The starting design is a nanobody of 113 residues, set against a sensor domain-containing diguanylate cyclase from Aeromonas. The target sequence may represent just one domain of that protein.

Target: MNPQGEVTWLWDRGRVVDRDADGKPLRIMGSHIDITQRKAYEQRLAERANSDALTGLLNRQGFGKAFAQQQHDGAGALLFIDLDDFKGINDQLGHACGDQVLQQMAEWLRLIMPGSALCGRYGGDEFVVHLSRGVSSHALAELADALIGRMQSYVPRPGCSQRVGLSIGIALWEGASLSFRQALEVADQAMYEAKARGKRAWHLLRV

Starting design: DVQLVESGGGLVQPGGSLRLSCAASESILKIFTMAWYRQGPGEQRELVAVIFLSGKTKYADSVKGRFTISRDNAKNMVYLLMSNLRPEDTAVYYCNRGHRDPWGQGTQVTVSS

Structure prediction before any mutation:
């Protein structure tokens, strides 16, 4: 995590020296160029390890790391999202169409979820969202309904009758610190309930 | 994708017992909810039993008291112990992660009258 991200890979040989956030002089020219390239390379490697190449969302590993760094004291929520009948899209319309559905889902997550939310692709047709601040069950219901409504209206290919649904399990907690595994366990149980009611629905469980 | 392989089916007399097994190919971290379903001839798949990672279980009314679902997370295995079997329990039995693709081939249980 780099909230204090330094612009400061800069260095000037023998004259003006840029300073970091602590006021310390930065190194000059040749050295900071090398450091800049190494930092950029290291960042690209980290991004590949923690991001899903198809959607640009966090992958399972990256989401788990970000969750652990964010989740602390107090309220939170985890949404576990599964695409209903996604195999049918791949089988009938091809994997390129399935990939477009996954990318569309990621776009809706970026549009609908608060900017502070962590969004990830957990598996082939599974997504996760973490809201680290106290959110009401009403707000969570509105977010879930918005996602379900978007996917319900989505036509994967013009003229196609095939549709994809969303089943969403929501874990909501207060006054406790949950690990990602603990939160996902509850959200998974909630997702089971949503699917048992006929899919294309959400279910919320309080911890 | 998780591969699920059901086994342990067979022919049994009414009142008999069988233990079904389900082997999952994925790590324990991907196996939260697991369930057994069954499908009789010309019928839709129906839920038989579910077990959550917590160990909590639920059963269809038709099998309560006769069937027990259990799991061994270390071995990525789920079991269904069926006791006091009846002819209406005849079906192909499937394990699944809660009505999610993919489905395995299932294992046939036949209770002959």
């Amino acid at each position: 995590m780099n909230p204090q991200g330094e612009v400061t890979w800069l260095w000037d040989r023998g004259r003006v020296v840029d300073r970091d956030a602590d006021g310390k002089p930065l190194r000059i020219m040749g050295s900071h160029i090398d450091i800049t390239q190494r930092k950029a390379y290291e960042q690209r490697l980290a991004e590949r390890a923690n991001s899903d190449a198809l959607t640009g969302l966090l992958n399972r590993q990256g989401f788990g790391k970000a969750f652990a760094q964010q989740q602390h004291d107090g309220a939170g929520a985890l949404l576990f999202i599964d695409l209903d009948d996604f195999k049918g899209i791949n089988d009938q319309l091809g994997h390129a169409c399935g990939d477009q559905v996954l990318q569309q889902m990621a776009e809706w997550l970026r549009l609908i979820m608060p900017g502070s939310a962590l969004c990830g692709r957990y598996g082939g047709d599974e997504f996760v969202v973490h809201l680290s601040r106290g959110v009401s069950s009403h707000a969570l219901a509105e977010l879930a309904d918005a996602l379900i409504g978007r996917m319900q209206s989505y036509v994967p290919r013009p003229g196609c009758s095939q549709r994809v649904g969303l089943s969403i399990g929501i874990a909501l907690w207060e006054g406790a610190s949950l690990s990602f595994r603990q939160a996902l366990e509850v959200a998974d149980q909630a997702m089971y309930e949503a699917k048992a009611r006929g899919k294309r629905a959400w279910h919320l469980l309080r911890v | 994708d998780v591969q699920l392989v059901e086994s342990g089916g067979g022919l049994v007399q009414p009142g008999g017992s069988l233990r079904l097994s389900c082997a999952a190919s994925e790590s324990i971290l991907k196996i939260f909810t697991m369930a057994w379903y069954r499908q009789g001839p010309g019928e839709q798949r129906e839920l038989v039993a579910v077990i959550f990672l917590s160990g909590k279980t639920k059963y269809a009314d038709s099998v309560k008291g006769r069937f027990t679902i259990s799991r061994d997370n270390a071995k990525n295995m789920v079991y269904l112990l069926m006791s006091n079997l009846r002819p209406e329990d005849t079906a192909v039995y499937y394990c699944n992660r809660g009505h999610r693709d993919p489905w395995g081939q299932g294992t046939q249980v036949t209770v002959s009258s």

Residues are numbered sequentially along each chain, not by an antibody scheme. The structures and outcomes that follow are all computed, with no measurement of affinity behind them.

The nanobody sits against a target helix. In the binder's CDR1, F32 packs against target L184 and D188, while T33 hydrogen-bonds to D188 and touches Y192. From CDR2, V50 and F52 also meet Y192, L53 rests against E185, and K58 forms a salt bridge with E193. In CDR3, R97 pairs with target E126 on a strand, R100 pairs with E126 and D188, and H99 and D101 reach the target's K199 and K87, respectively. Each trial makes one substitution in the working design, the best so far, and is compared with it.

What happens with R97N, in CDR3? Predicted affinity is much lower. The arginine forms a salt bridge with target E126, whereas asparagine is shorter and uncharged. The variant has no reliable pose, so a role for the lost charge pair is only an inference.

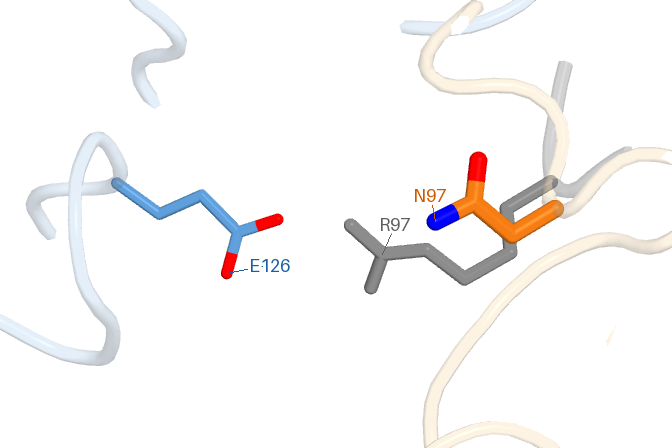
R97N beside target E126, with the old side chain in gray, the new one in orange and target residues in blue. These views use one predicted model apiece and draw its polar contacts as dashes; the text goes by what most predictions agree on, which may be fewer bonds.

How does the CDR1 substitution T33R fare? It is predicted to bind far more weakly. Threonine hydrogen-bonds to target D188 through both backbone and side chain, and lies against Y192. Arginine might seem a natural partner for an aspartate, but the model cannot place this variant with confidence. The long side chain may not fit where the compact one sits.

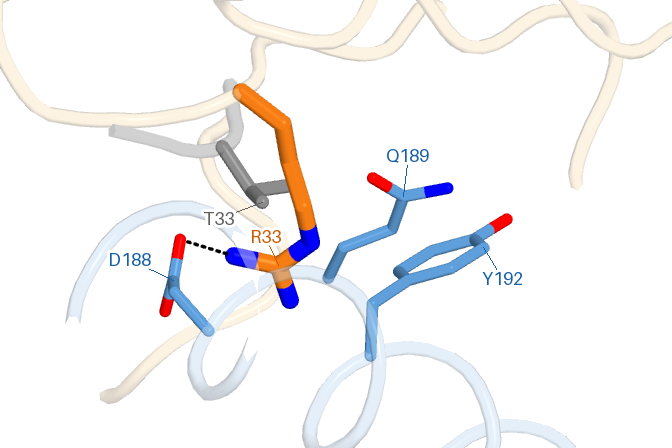
T33R with target D188, Q189 and Y192.

Returning to position 97, what does R97Y do? It is predicted to destabilize the complex greatly, and again no dependable pose emerges. Tyrosine offers more length than asparagine and a hydroxyl group, but it cannot supply the positive charge that pairs with target E126.

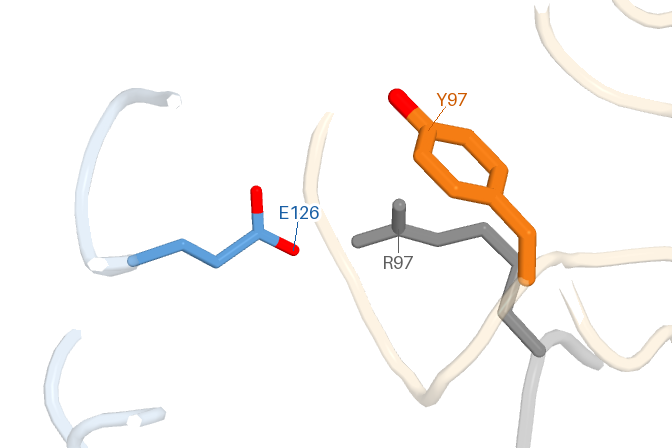
R97Y next to target E126.

What comes of L53S, in CDR2? This variant is predicted to bind more tightly, and it becomes the working design. Serine lies against target E185 just as leucine does, so the contacts alone do not explain the gain. A small polar side chain may simply be a better neighbor for a carboxylate than a hydrophobic one.

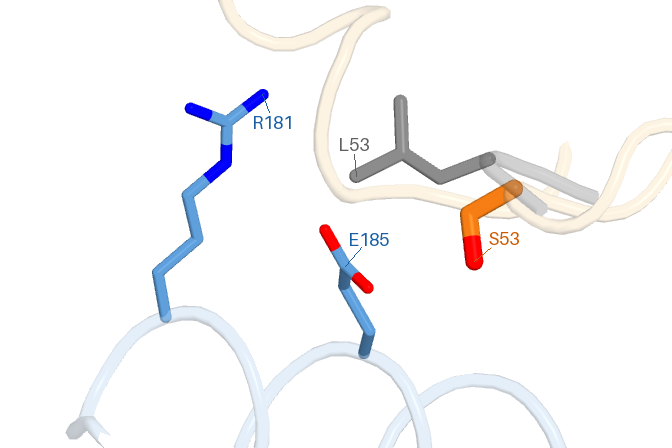
L53S with target R181 and E185.

And R100F, in CDR3? Its predicted binding is far worse. Phenylalanine keeps the arginine's packing against target D82, M191 and K195, and removes a positive charge from beside K195, but it gives up the salt bridges to E126 and D188. Binder P102 comes against target K87 as D101 leaves it, and binder H99 loses its packing with K199. Filling the space is apparently no substitute for pairing with the acids.

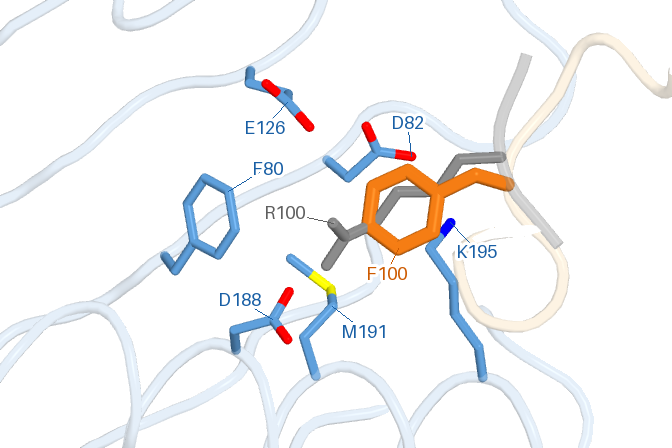
R100F among target F80, D82, E126, D188, M191 and K195.

What about the neighboring residue, with H99Y? Predicted affinity is higher, and the substitution is carried forward alongside L53S. Histidine touches and hydrogen-bonds to K199, in a target loop. Tyrosine instead lies against Y192, K195 and A196 on the helix, while binder R100 loses its contact with M191. Covering the helix with a larger aromatic ring seems to be worth more than the hydrogen bond it replaces.

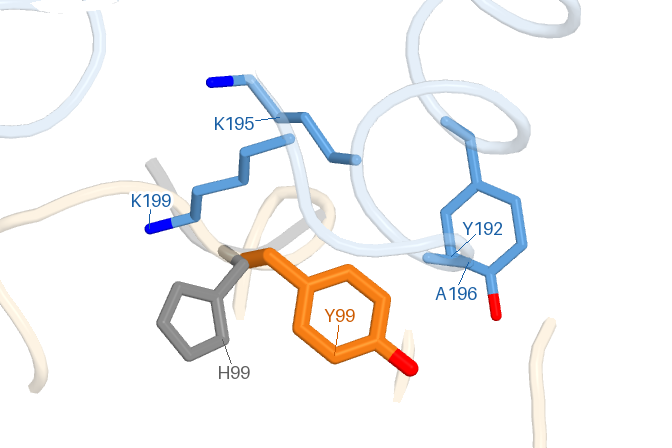
H99Y with target Y192, K195, A196 and K199.

Where does K58P leave the design? The variant is predicted to bind more weakly. The salt bridge from this CDR2 lysine to target E193 disappears, and proline makes no lasting contact, although binder K30 now touches target R181. Proline also restricts the backbone and lacks an amide hydrogen, so this trial alone cannot separate the effect of charge from that of backbone shape.

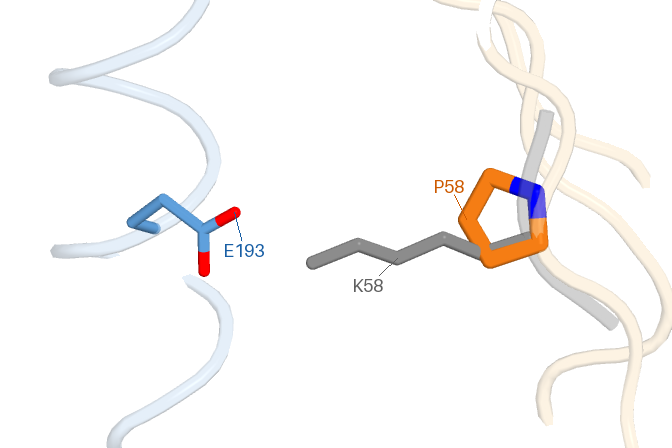
K58P near target E193.

What follows from adding a side chain in CDR3 with G98M? The complex is predicted to be much less stable. Glycine only grazes target Y192 and K195, whereas methionine packs against D188, M191 and Y192, and binder L47 also reaches Y192. However, binder Y99 loses its contacts with Y192 and A196, and I31 leaves target E185. The methionine appears to make its own contacts by displacing those of its neighbors.

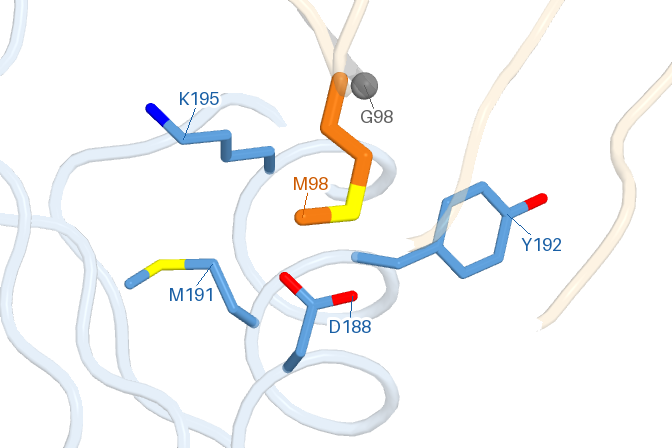
G98M with target D188, M191, Y192 and K195.

How does F52Q compare, back in CDR2? It scores far below the working design in the prediction. The phenylalanine ring lies against target Q189 and Y192, and glutamine keeps no consistent contact with the target. A flexible polar side chain probably cannot replace the broad, flat surface that the ring presents to the helix.

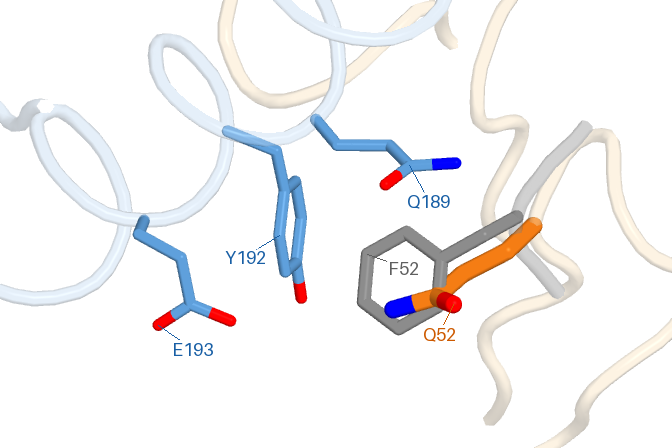
F52Q with target Q189, Y192 and E193.

Does G98R change the picture at position 98? Predicted affinity is again much lower. In place of glycine's light touch on target Y192 and K195, there is no trustworthy pose at all, despite the acidic residues nearby. Since a hydrophobic and a charged side chain both do poorly, the likely problem is their bulk, or the loss of glycine's backbone freedom.

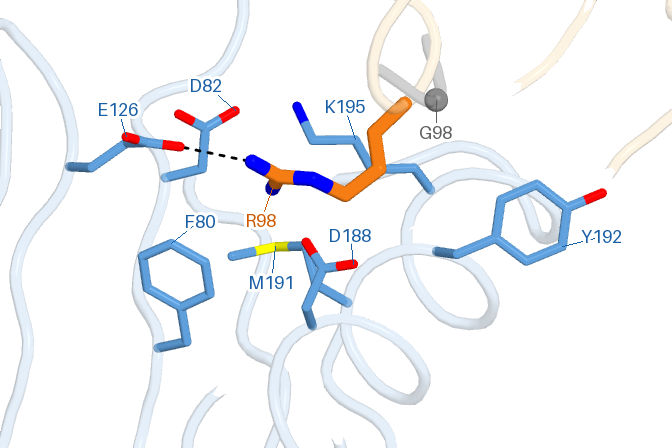
G98R among target F80, D82, E126, D188, M191, Y192 and K195.

What if position 97 is trimmed, with R97A? The variant is predicted to bind worse, though the drop is smaller than with asparagine or tyrosine. The salt bridge to target E126 is gone and alanine has no stable partner. CDR1 also shifts: binder I31 loses R181, L184 and E185, while the L29 backbone hydrogen-bonds to R181, F32 meets E185, and K30 approaches the like charge of target R60. Every replacement here removes the charge and loses ground, which suggests that the pairing with E126 matters.

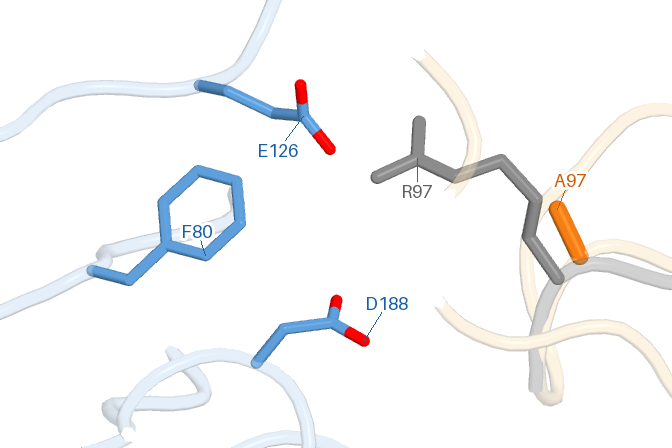
R97A with target F80, E126 and D188.

What is the effect of S53V? Predicted affinity is lower, so serine stays. Valine and serine both touch target E185, leaving no change of partner to account for the result. Still, serine now outperforms both leucine and valine, consistent with a preference for something small and polar beside this glutamate.

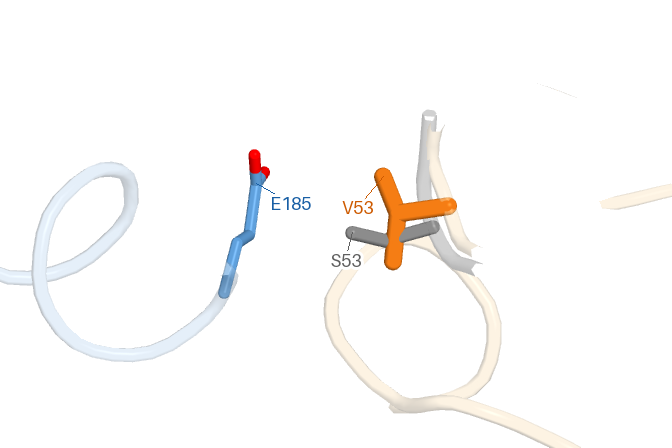
S53V beside target E185.

How does the design respond to R100G? It is predicted to bind much more weakly. Glycine loses the salt bridges to target E126 and D188 along with the packing on K195. Binder Y99 gains a hydrogen bond to D188 and a contact with M191 but leaves A196, while I31 loses target E185 and D101 loses K87. The loop seems to rearrange without making up for the arginine.

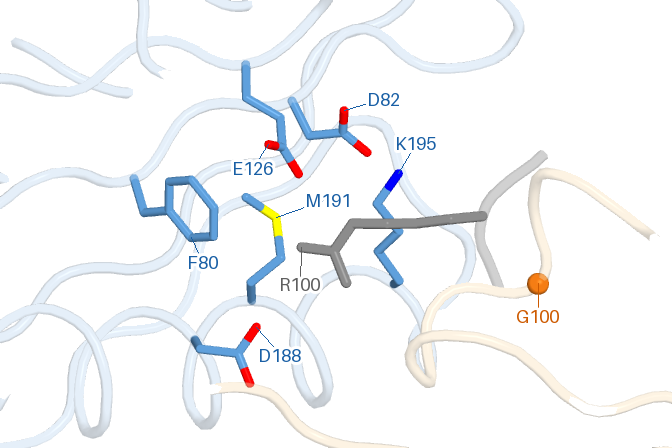
R100G among target F80, D82, E126, D188, M191 and K195.

One residue along, what does D101Y bring? It is predicted to destabilize the complex severely. The aspartate touches target K87 but also lies near the like charge of D85. Tyrosine removes that possible repulsion, yet finds no lasting contact of its own. A short acidic side chain may suit the lysine, or help shape CDR3, though the contacts do not fully explain so large a loss.

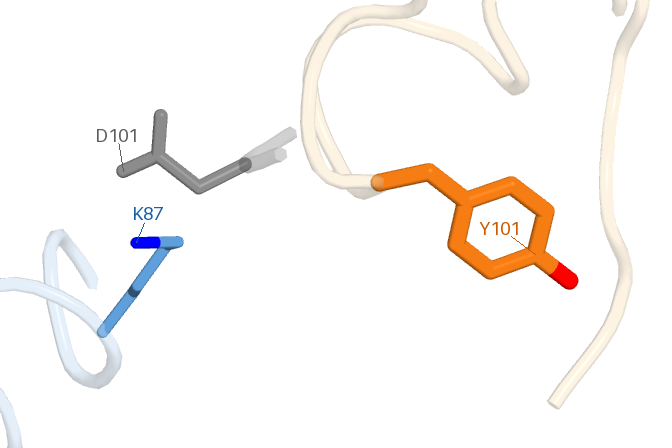
D101Y next to target K87.

How about a compact side chain at position 52, with F52T? Predicted binding is far worse. Threonine does not maintain the ring's contacts with target Q189 and Y192. Binder T33 also loses its side-chain hydrogen bond to D188, while K30 picks up target R181. Together with the glutamine result, this suggests that the aromatic ring helps seat the nanobody on the helix.

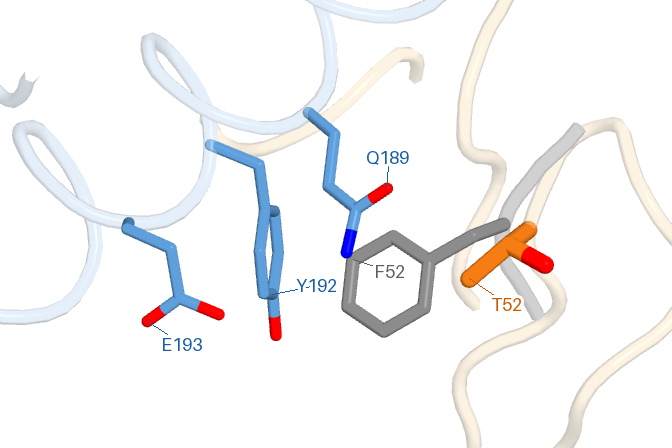
F52T with target Q189, Y192 and E193.

What does K58N do? Predicted affinity is about the same, and the working design keeps its lysine. Asparagine loses the salt bridge to target E193 and forms nothing steady in its place, so that bridge appears to contribute little. The earlier loss with proline therefore more likely reflects its effect on the backbone.

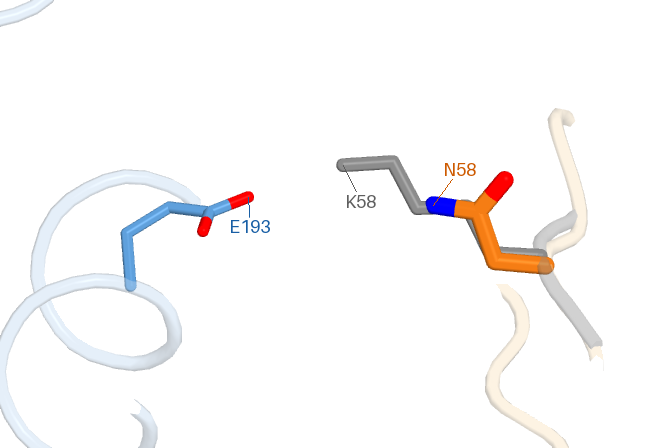
K58N near target E193.

And where does R100L land? In the prediction it scores far below the working design. Leucine cannot reproduce the salt bridges to target E126 and D188, and the complex has no well-defined pose. Aromatic, aliphatic and absent side chains all do badly here, pointing to a need for arginine's positive charge and reach.

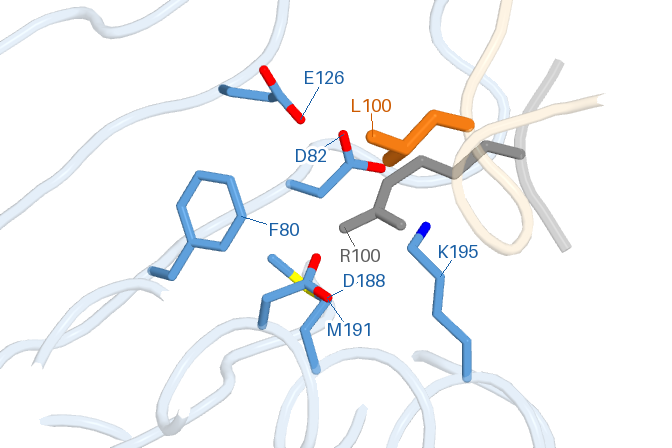
R100L among target F80, D82, E126, D188, M191 and K195.

What happens in CDR1 with T33H? The variant is predicted to bind much more weakly. Histidine preserves threonine's hydrogen bonding to target D188 and its contact with Y192, and adds packing against D188. Binder K30 also gains target R181, and the G98 backbone hydrogen-bonds to K195. But binder Y99 loses its hold on Y192, K195 and A196. As with arginine, the larger side chain probably crowds the site, here at the expense of another loop.

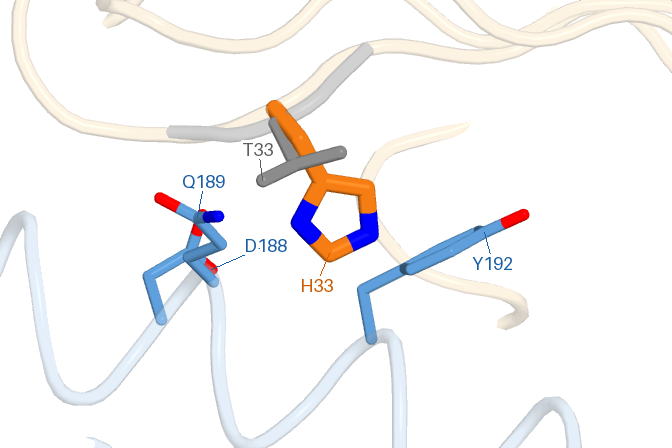
T33H with target D188, Q189 and Y192.

The best design overall carries L53S and H99Y. It is predicted to bind far more tightly than the starting nanobody, and its interface is modelled with confidence.

Final design: DVQLVESGGGLVQPGGSLRLSCAASESILKIFTMAWYRQGPGEQRELVAVIFSSGKTKYADSVKGRFTISRDNAKNMVYLLMSNLRPEDTAVYYCNRGYRDPWGQGTQVTVSS

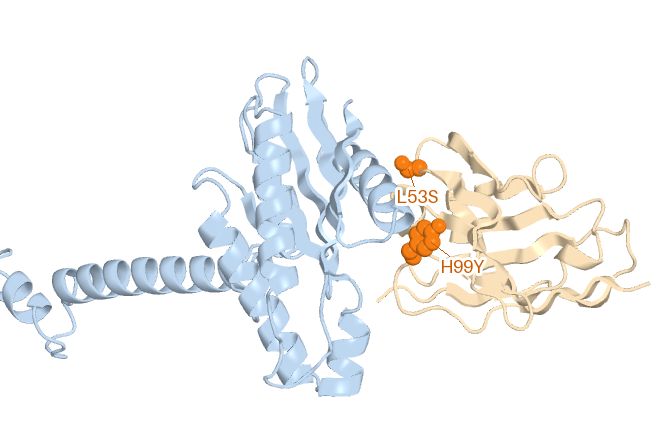
The whole final complex, with the target in pale blue, the binder in pale orange and the side chains that differ from the start as orange spheres.

For this target, the predictions favor a binder that pairs with acidic residues while covering the helix with aromatic rings. Binder R97 and R100 supply long, positively charged side chains for target E126, with R100 also reaching D188. Binder F52 and Y99 lie on the helix around target Y192, and a compact T33 hydrogen-bonds to D188. Position 53 does best with small, polar serine beside target E185, position 98 with glycine, and position 101 with aspartate near target K87. Binder I31, F32, V50 and P102 add packing, though no trial tests them.

The predictions argue against uncharged residues at binder positions 97 and 100, bulk at 33, 98 and 101, replacing the ring at 52 with a polar side chain, and hydrophobic side chains at 53. Position 58 can give up its salt bridge but is better kept free of proline. Above all, they favor substitutions that leave neighboring residues in place, since added contacts do not pay when Y99 is pulled away from its site on the helix.